# Shaping a minibinder against a phasin domain protein

The starting design is an 89-residue helical minibinder that lays its first helix along a helix of its target, a phasin domain-containing protein from the Rhizobium/Agrobacterium group. Every structure and binding effect described here is predicted by computation, not measured.

Target sequence: MTPSEEFDAAAQEAQEMFSKFPLDDIKQPSAIQEWFDKLKPSLWKADAGVNAARLAILIADSIKVLIATKSLSNDSEKAEFANSIRVLQSHYFLARKKAMEEAASRYTITAQLRAQAGTLNKAYKKVIASTAILNQLGDAIDGLTSLVGALR

Starting binder sequence: MTLKEKVVELYELFAEYFAALLEGDYARAVEAFEEIVELIEEILEDLDEEIARAGGEELEFLLILRAEIVVYRKFTHRNRPKVDEMRHR

Folding the sequences together gives this model.
Amino acid sequence: MTPSEEFDAAAQEAQEMFSKFPLDDIKQPSAIQEWFDKLKPSLWKADAGVNAARLAILIADSIKVLIATKSLSNDSEKAEFANSIRVLQSHYFLARKKAMEEAASRYTITAQLRAQAGTLNKAYKKVIASTAILNQLGDAIDGLTSLVGALR
Amino acid sequence: MTLKEKVVELYELFAEYFAALLEGDYARAVEAFEEIVELIEEILEDLDEEIARAGGEELEFLLILRAEIVVYRKFTHRNRPKVDEMRHR
């Protein structure tokens, strides 16, 4: 199995884990960290910028699930989910850092940014056609704001 | 420092900020946050200069990157009161 196929399988597993409601493991930061650590060595040791960018997407999707789950939880559980989100937020930026460091050109960086703007691909396409569509790019970036600013 | 290097440093500072919050190291979190605020302004200034003279794929890259940095700036404005509380213990 190639590293790309292993990553796709892990992404599917992560989506299944976070889509199932509610799981005691999801609100435990140590369980999320353990799962992530198991996934990361098979994908990360290649030092490939593409794999780092894809990892950042997986983490962003996982943060979205945790934000939604936290919004439905009681006050006691909110603190546990906030800590799990902080683990993922820190790892998200480490993946972004590695992807940017490994980029061979500005075109490669642009491709990584396109992959990160996955909430509204339509708005991204309008940016490349016209600079006058900054408001629509702002809507796509507001999706990123919820990912980064998951702390209330 | 190049624009790329500044953006790489910004990502590292954000990772440190969230790790410090997780560990309860509020002094470290405050320090990282203040560096983030300052670096964001440097990056936006550099971006505006490059955008003024860019075209084609370079302009596309710069506009997308600028939009991402604006998201982080909004994050810092939203979270400023919380970080100020960390200082006051």

Binder helix 1, from K4 to L22, covers the target between N83 and E101. Binder Y11, F14 and F18 surround target F93, joined by Y72 from helix 3, while binder E68 forms a salt bridge with target R96. Each variant carries one mutation, always in the binder, and is compared with the template, meaning the best design so far.

## Helix 1 opposite target N83 to L94

Q: Does L22R reduce the binder's affinity for the target?

A: No, predicted affinity seems steady. Binder L22 rests against target N83, R86 and V87 at one end of the interface. Arginine keeps N83 and V87 but loses R86, which shares its positive charge. Leucine appears replaceable here, but with no gain the template is unchanged.

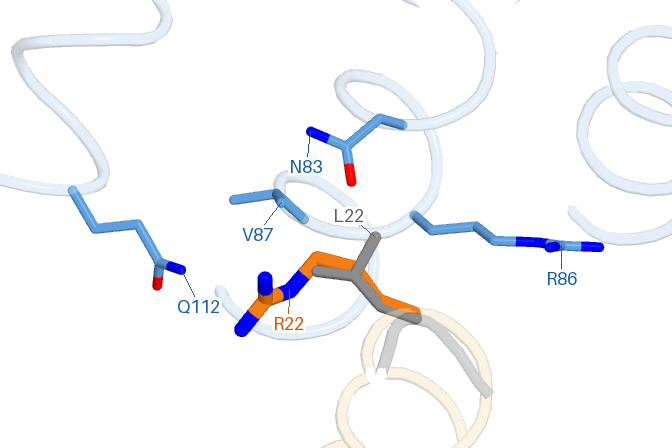
L22R near target N83, R86, V87 and Q112, with the old side chain gray, the new one orange and target residues blue. These views use one predicted model apiece and draw its polar contacts as dashes; the text follows the consensus of the predictions, so the two can differ.

Q: Does the L22A variant still hold onto the target as well as before?

A: Yes, and it is predicted to hold even better. Alanine only grazes the three target residues that leucine leaned on, and the binder shifts. Since neither leucine nor arginine does as well, removing bulk may let the helix settle more comfortably. L22A joins the template.

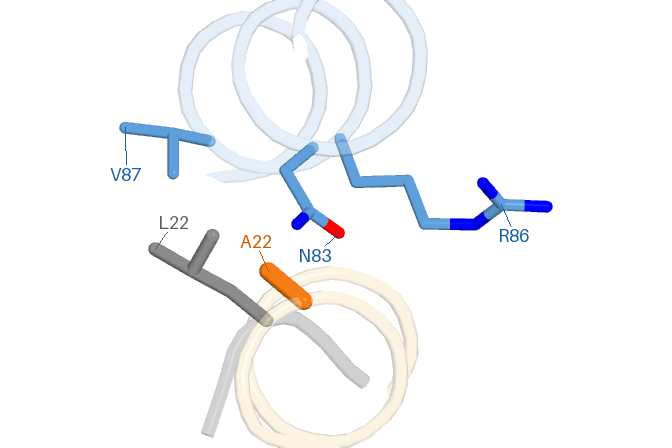
L22A beside target N83, R86 and V87.

Q: Does F18L leave the binder's affinity intact?

A: No, predicted affinity drops sharply. Leucine still meets target Q89, S90 and F93, as binder F18 does, but the binder adopts a different pose. A broad, flat ring probably fits beside target F93 in a way that a smaller, branched chain cannot. F18 stays.

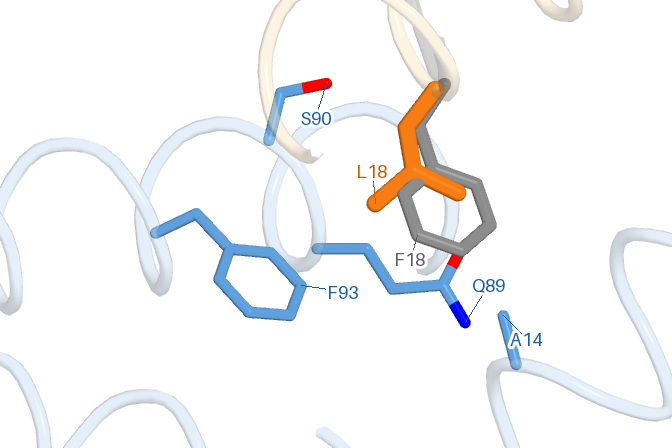
F18L with target A14, Q89, S90 and F93.

Q: Does A15D weaken binding?

A: Yes, the computed affinity decreases. Binder A15 sits against target S90 and L94, with a backbone hydrogen bond to S90. Aspartate keeps that bond and adds another to S90, plus a salt bridge to target R152, but it loses L94 and the pose changes. The new polar bonds apparently cannot make up for alanine's close fit, so A15 remains.

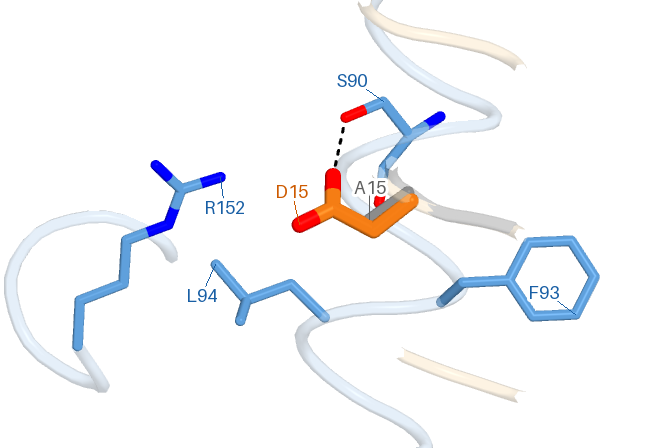
A15D among target S90, F93, L94 and R152.

## The aromatic patch and helix 3

Q: Does the Y11K variant grip the target as well as the template?

A: No, its predicted grip is far weaker. Binder Y11 lies against target F93, R96, K97 and M100 and hydrogen-bonds to R96. With lysine, no reliable pose emerges, so its contacts are unknown. Losing the ring and bringing a positive charge near R96 and K97 could both contribute. Y11 is kept.

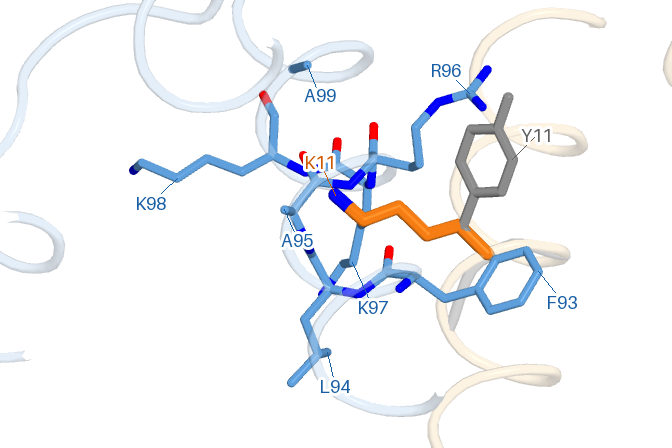
Y11K laid onto the template's pose, beside target residues F93 to A99.

Q: Does L62K preserve the binder's affinity?

A: No, predicted affinity falls. Binder L62, on helix 3, only brushes target R106. Lysine makes no lasting target contact, and the binder sits differently. Losing so faint a contact hardly explains the result. The template keeps L62.

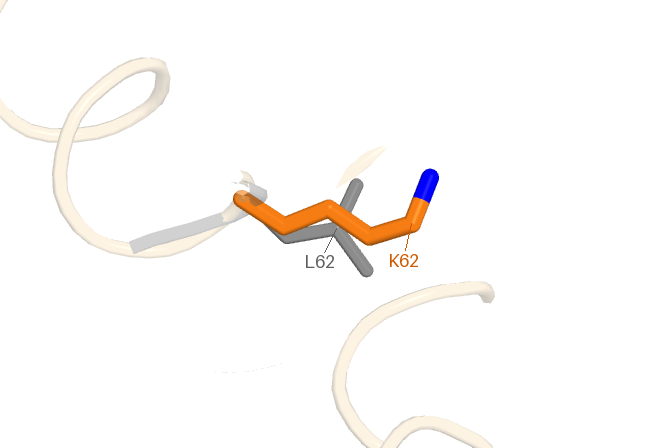
L62K, with no target residue close enough to draw.

Q: Does F18R reduce affinity for the target?

A: Yes, predicted affinity decreases greatly. Arginine replaces the ring that lies on target Q89, S90 and F93, and the complex can no longer be modelled with confidence. Taken with F18L, this suggests that neither greasiness nor length substitutes for an aromatic face. F18 is retained.

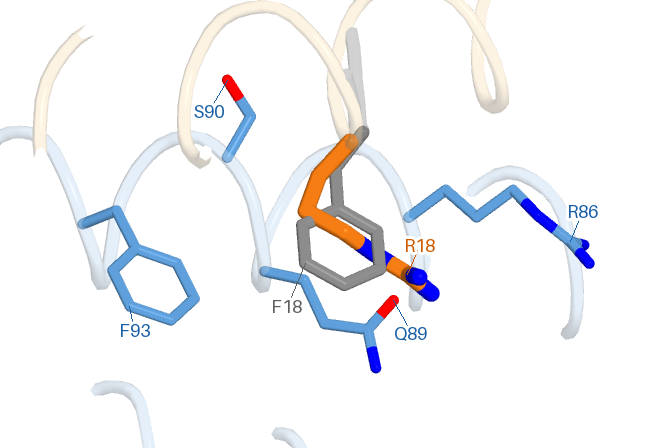
F18R laid onto the template's pose, near target R86, Q89, S90 and F93.

## The middle of helix 1 and the interface rim

Q: Does the A15W variant hold on as well as before?

A: No, it is expected to hold less well. Tryptophan still touches target S90 and L94 and reaches R152, but the backbone hydrogen bond to S90 disappears and the pose changes. Its bulk probably keeps the helices from lying as they do with alanine, which stays.

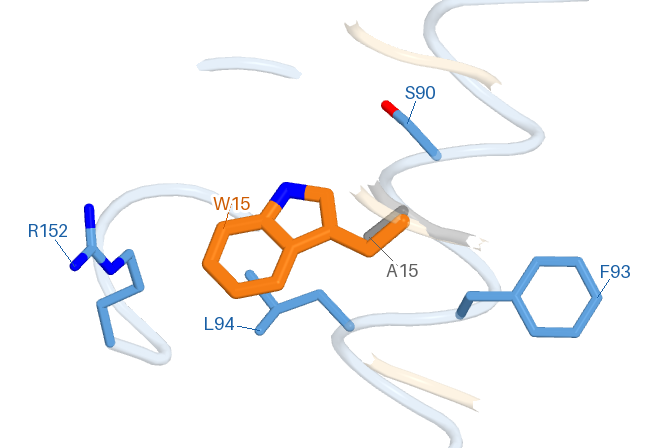
A15W among target S90, F93, L94 and R152.

Q: Does A15N leave affinity intact?

A: No, computed affinity drops steeply. Asparagine touches and hydrogen-bonds to target S90, but alanine's backbone bond and its contact with target L94 are lost in a different pose. Asparagine is uncharged, so charge alone cannot be the trouble at this position. The mutation is discarded.

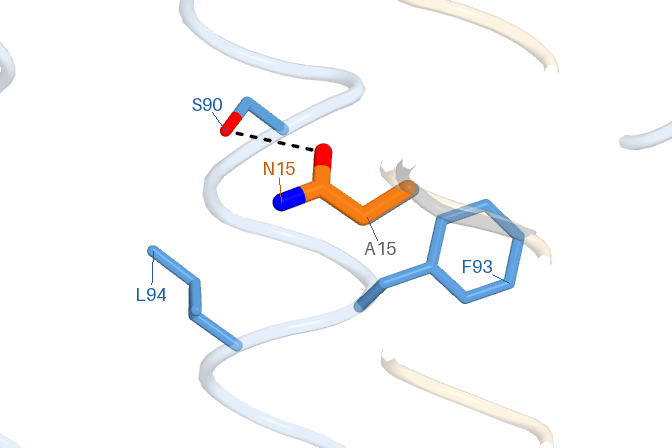
A15N beside target S90, F93 and L94.

Q: Does E12T lower the binder's affinity?

A: No, predicted affinity is about the same. Binder E12 both rests on target K97 and forms a salt bridge with it. Threonine keeps only the packing, with a shift in pose. The bridge seems to add little, as is common where water competes for the charges. The template is unchanged.

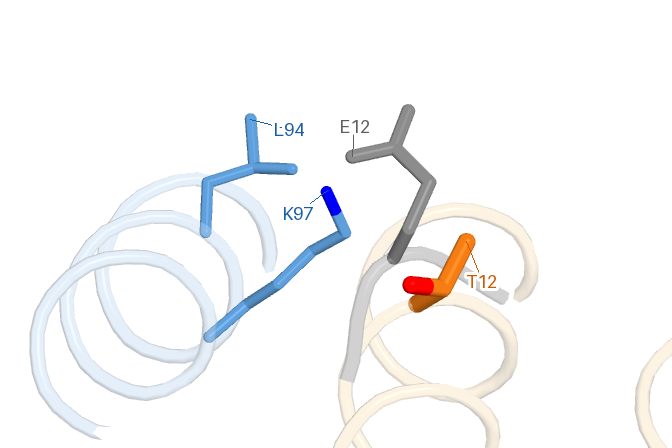
E12T near target L94 and K97.

Q: Does the L62E variant keep its hold on the target?

A: No, the modelled hold is weaker. Glutamate could in principle pair with target R106, which leucine skims, yet it finds no stable partner on the target and the binder shifts. Since both charges do worse here, L62 may be supporting the binder's own fold, though the contacts cannot show this. Leucine stays.

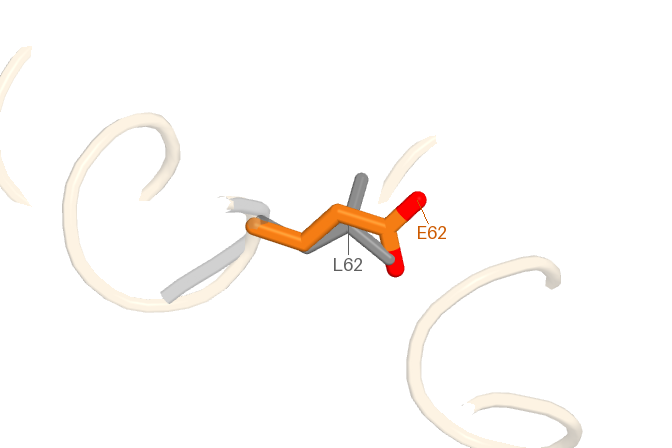
L62E, with no target residue near enough to be shown.

Q: Does A15Q preserve affinity?

A: No, predicted affinity is much lower. Glutamine keeps alanine's backbone bond to target S90 and its contacts with S90 and L94, but in a different pose. Every replacement tried is larger than alanine and fares worse, which points to limited room, although the contacts do not explain why the two amides cost more than tryptophan. A15 remains.

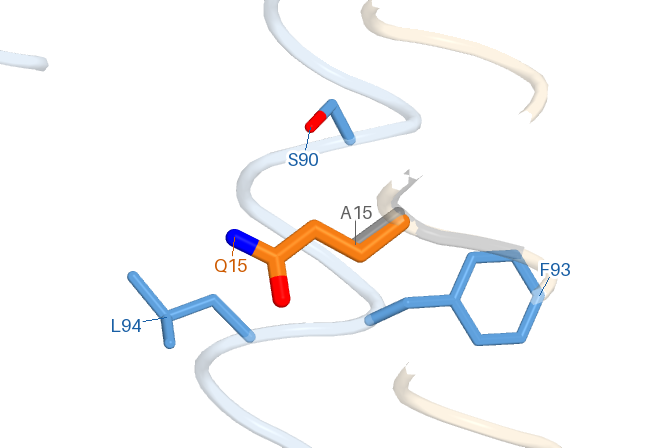
A15Q beside target S90, F93 and L94.

## Helix 1 around target K97

Q: Does V8A reduce the binder's affinity?

A: No, predicted affinity seems to increase. Binder V8 meets target K97, M100 and E101. Alanine keeps K97 and E101 and gives up M100 as the binder takes a new pose. A smaller side chain may allow a better seating, and alanine also favors helices more than branched valine does. V8A joins L22A in the template.

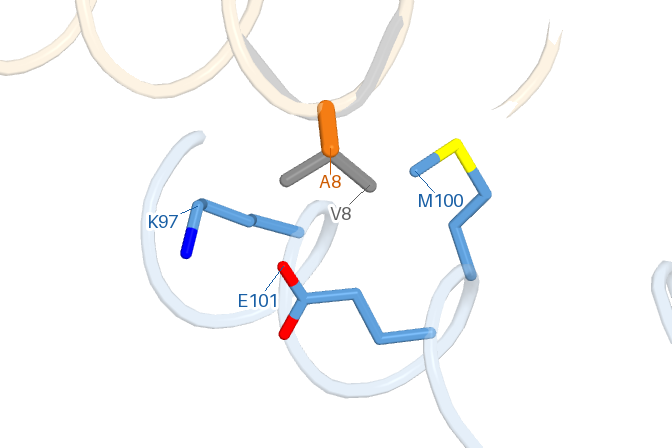
V8A facing target K97, M100 and E101.

Q: Does the Y11L variant hold onto the target as well as before?

A: No, it is predicted to hold far less well. Leucine touches the same target residues as tyrosine, F93, R96, K97 and M100, but cannot hydrogen-bond to R96. The pose shifts, and binder K4 loses target M100. Lysine and leucine both lack tyrosine's ring and hydroxyl, so either feature, or both, may matter. Y11 stays.

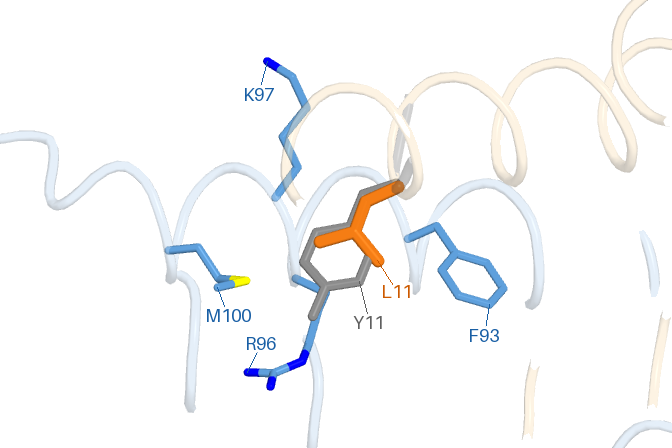
Y11L against target F93, R96, K97 and M100.

Q: Does E12S leave affinity intact?

A: Yes, predicted affinity is essentially intact. Serine still touches target K97 and replaces the salt bridge with a hydrogen bond. As the pose shifts, binder E68 picks up target F21 while binder K4 loses target E101. Like threonine, serine suggests that the charge is optional, and the template is unchanged.

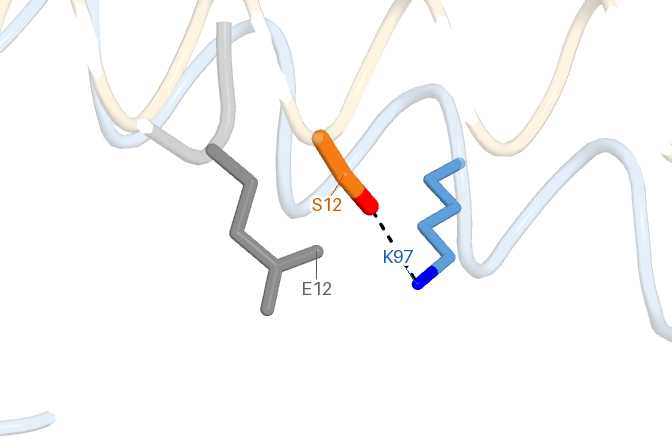
E12S beside target K97.

Q: Does A8Q weaken binding?

A: Yes, computed affinity decreases sharply. Alanine touches target K97 and E101, whereas glutamine touches K97 and M100. The binder shifts, and its K4 also loses target E101. Valine and glutamine both reach M100 and both trail alanine, suggesting that extra bulk here disturbs the seating of the helix. A8 is kept.

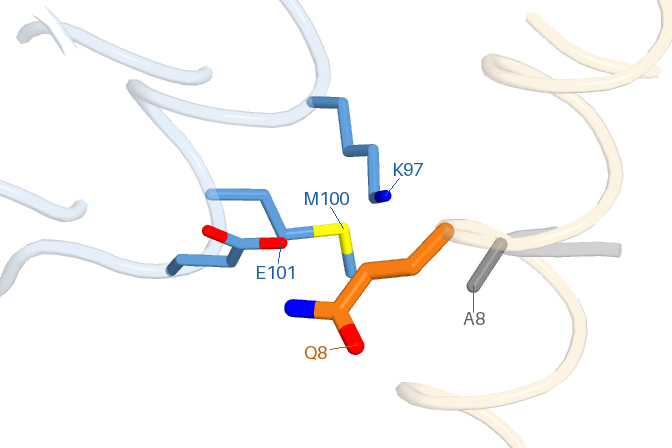
A8Q facing target K97, M100 and E101.

## What this target wants from a binder

The best design carries V8A and L22A. It has a confidently modelled interface and is predicted to bind far better than the starting design.

Final binder sequence: MTLKEKVAELYELFAEYFAALAEGDYARAVEAFEEIVELIEEILEDLDEEIARAGGEELEFLLILRAEIVVYRKFTHRNRPKVDEMRHR

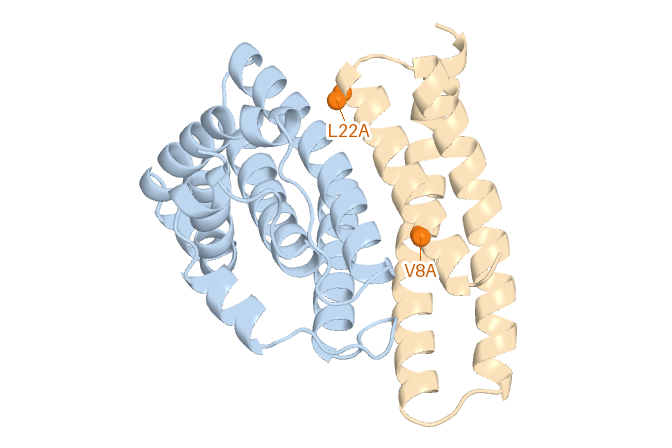
The final complex, with the target pale blue, the binder pale orange and the side chains at positions 8 and 22 as orange spheres.

The predictions favor an aromatic patch around target F93. Binder position 11 does best with tyrosine, which also hydrogen-bonds to target R96, and position 18 with phenylalanine, which in the final design also reaches target F7. Leucine or a positive charge at either position brings a large predicted loss. Binder F14, Y72 and the E68 salt bridge complete this region, with K4 and V7 on target M100 and I64 on target F21, but none of these was mutated.

Along the same face of helix 1, the predictions favor alanine at binder positions 8, 15 and 22. Larger residues are best avoided at 8 and 15, even when they add polar bonds, while 22 is more forgiving. Position 12 accepts glutamate, threonine or serine, and position 62 prefers leucine to either charge. Overall, the models favor aromatic rings flanked by small side chains, and touching more of the target does not by itself improve predicted binding.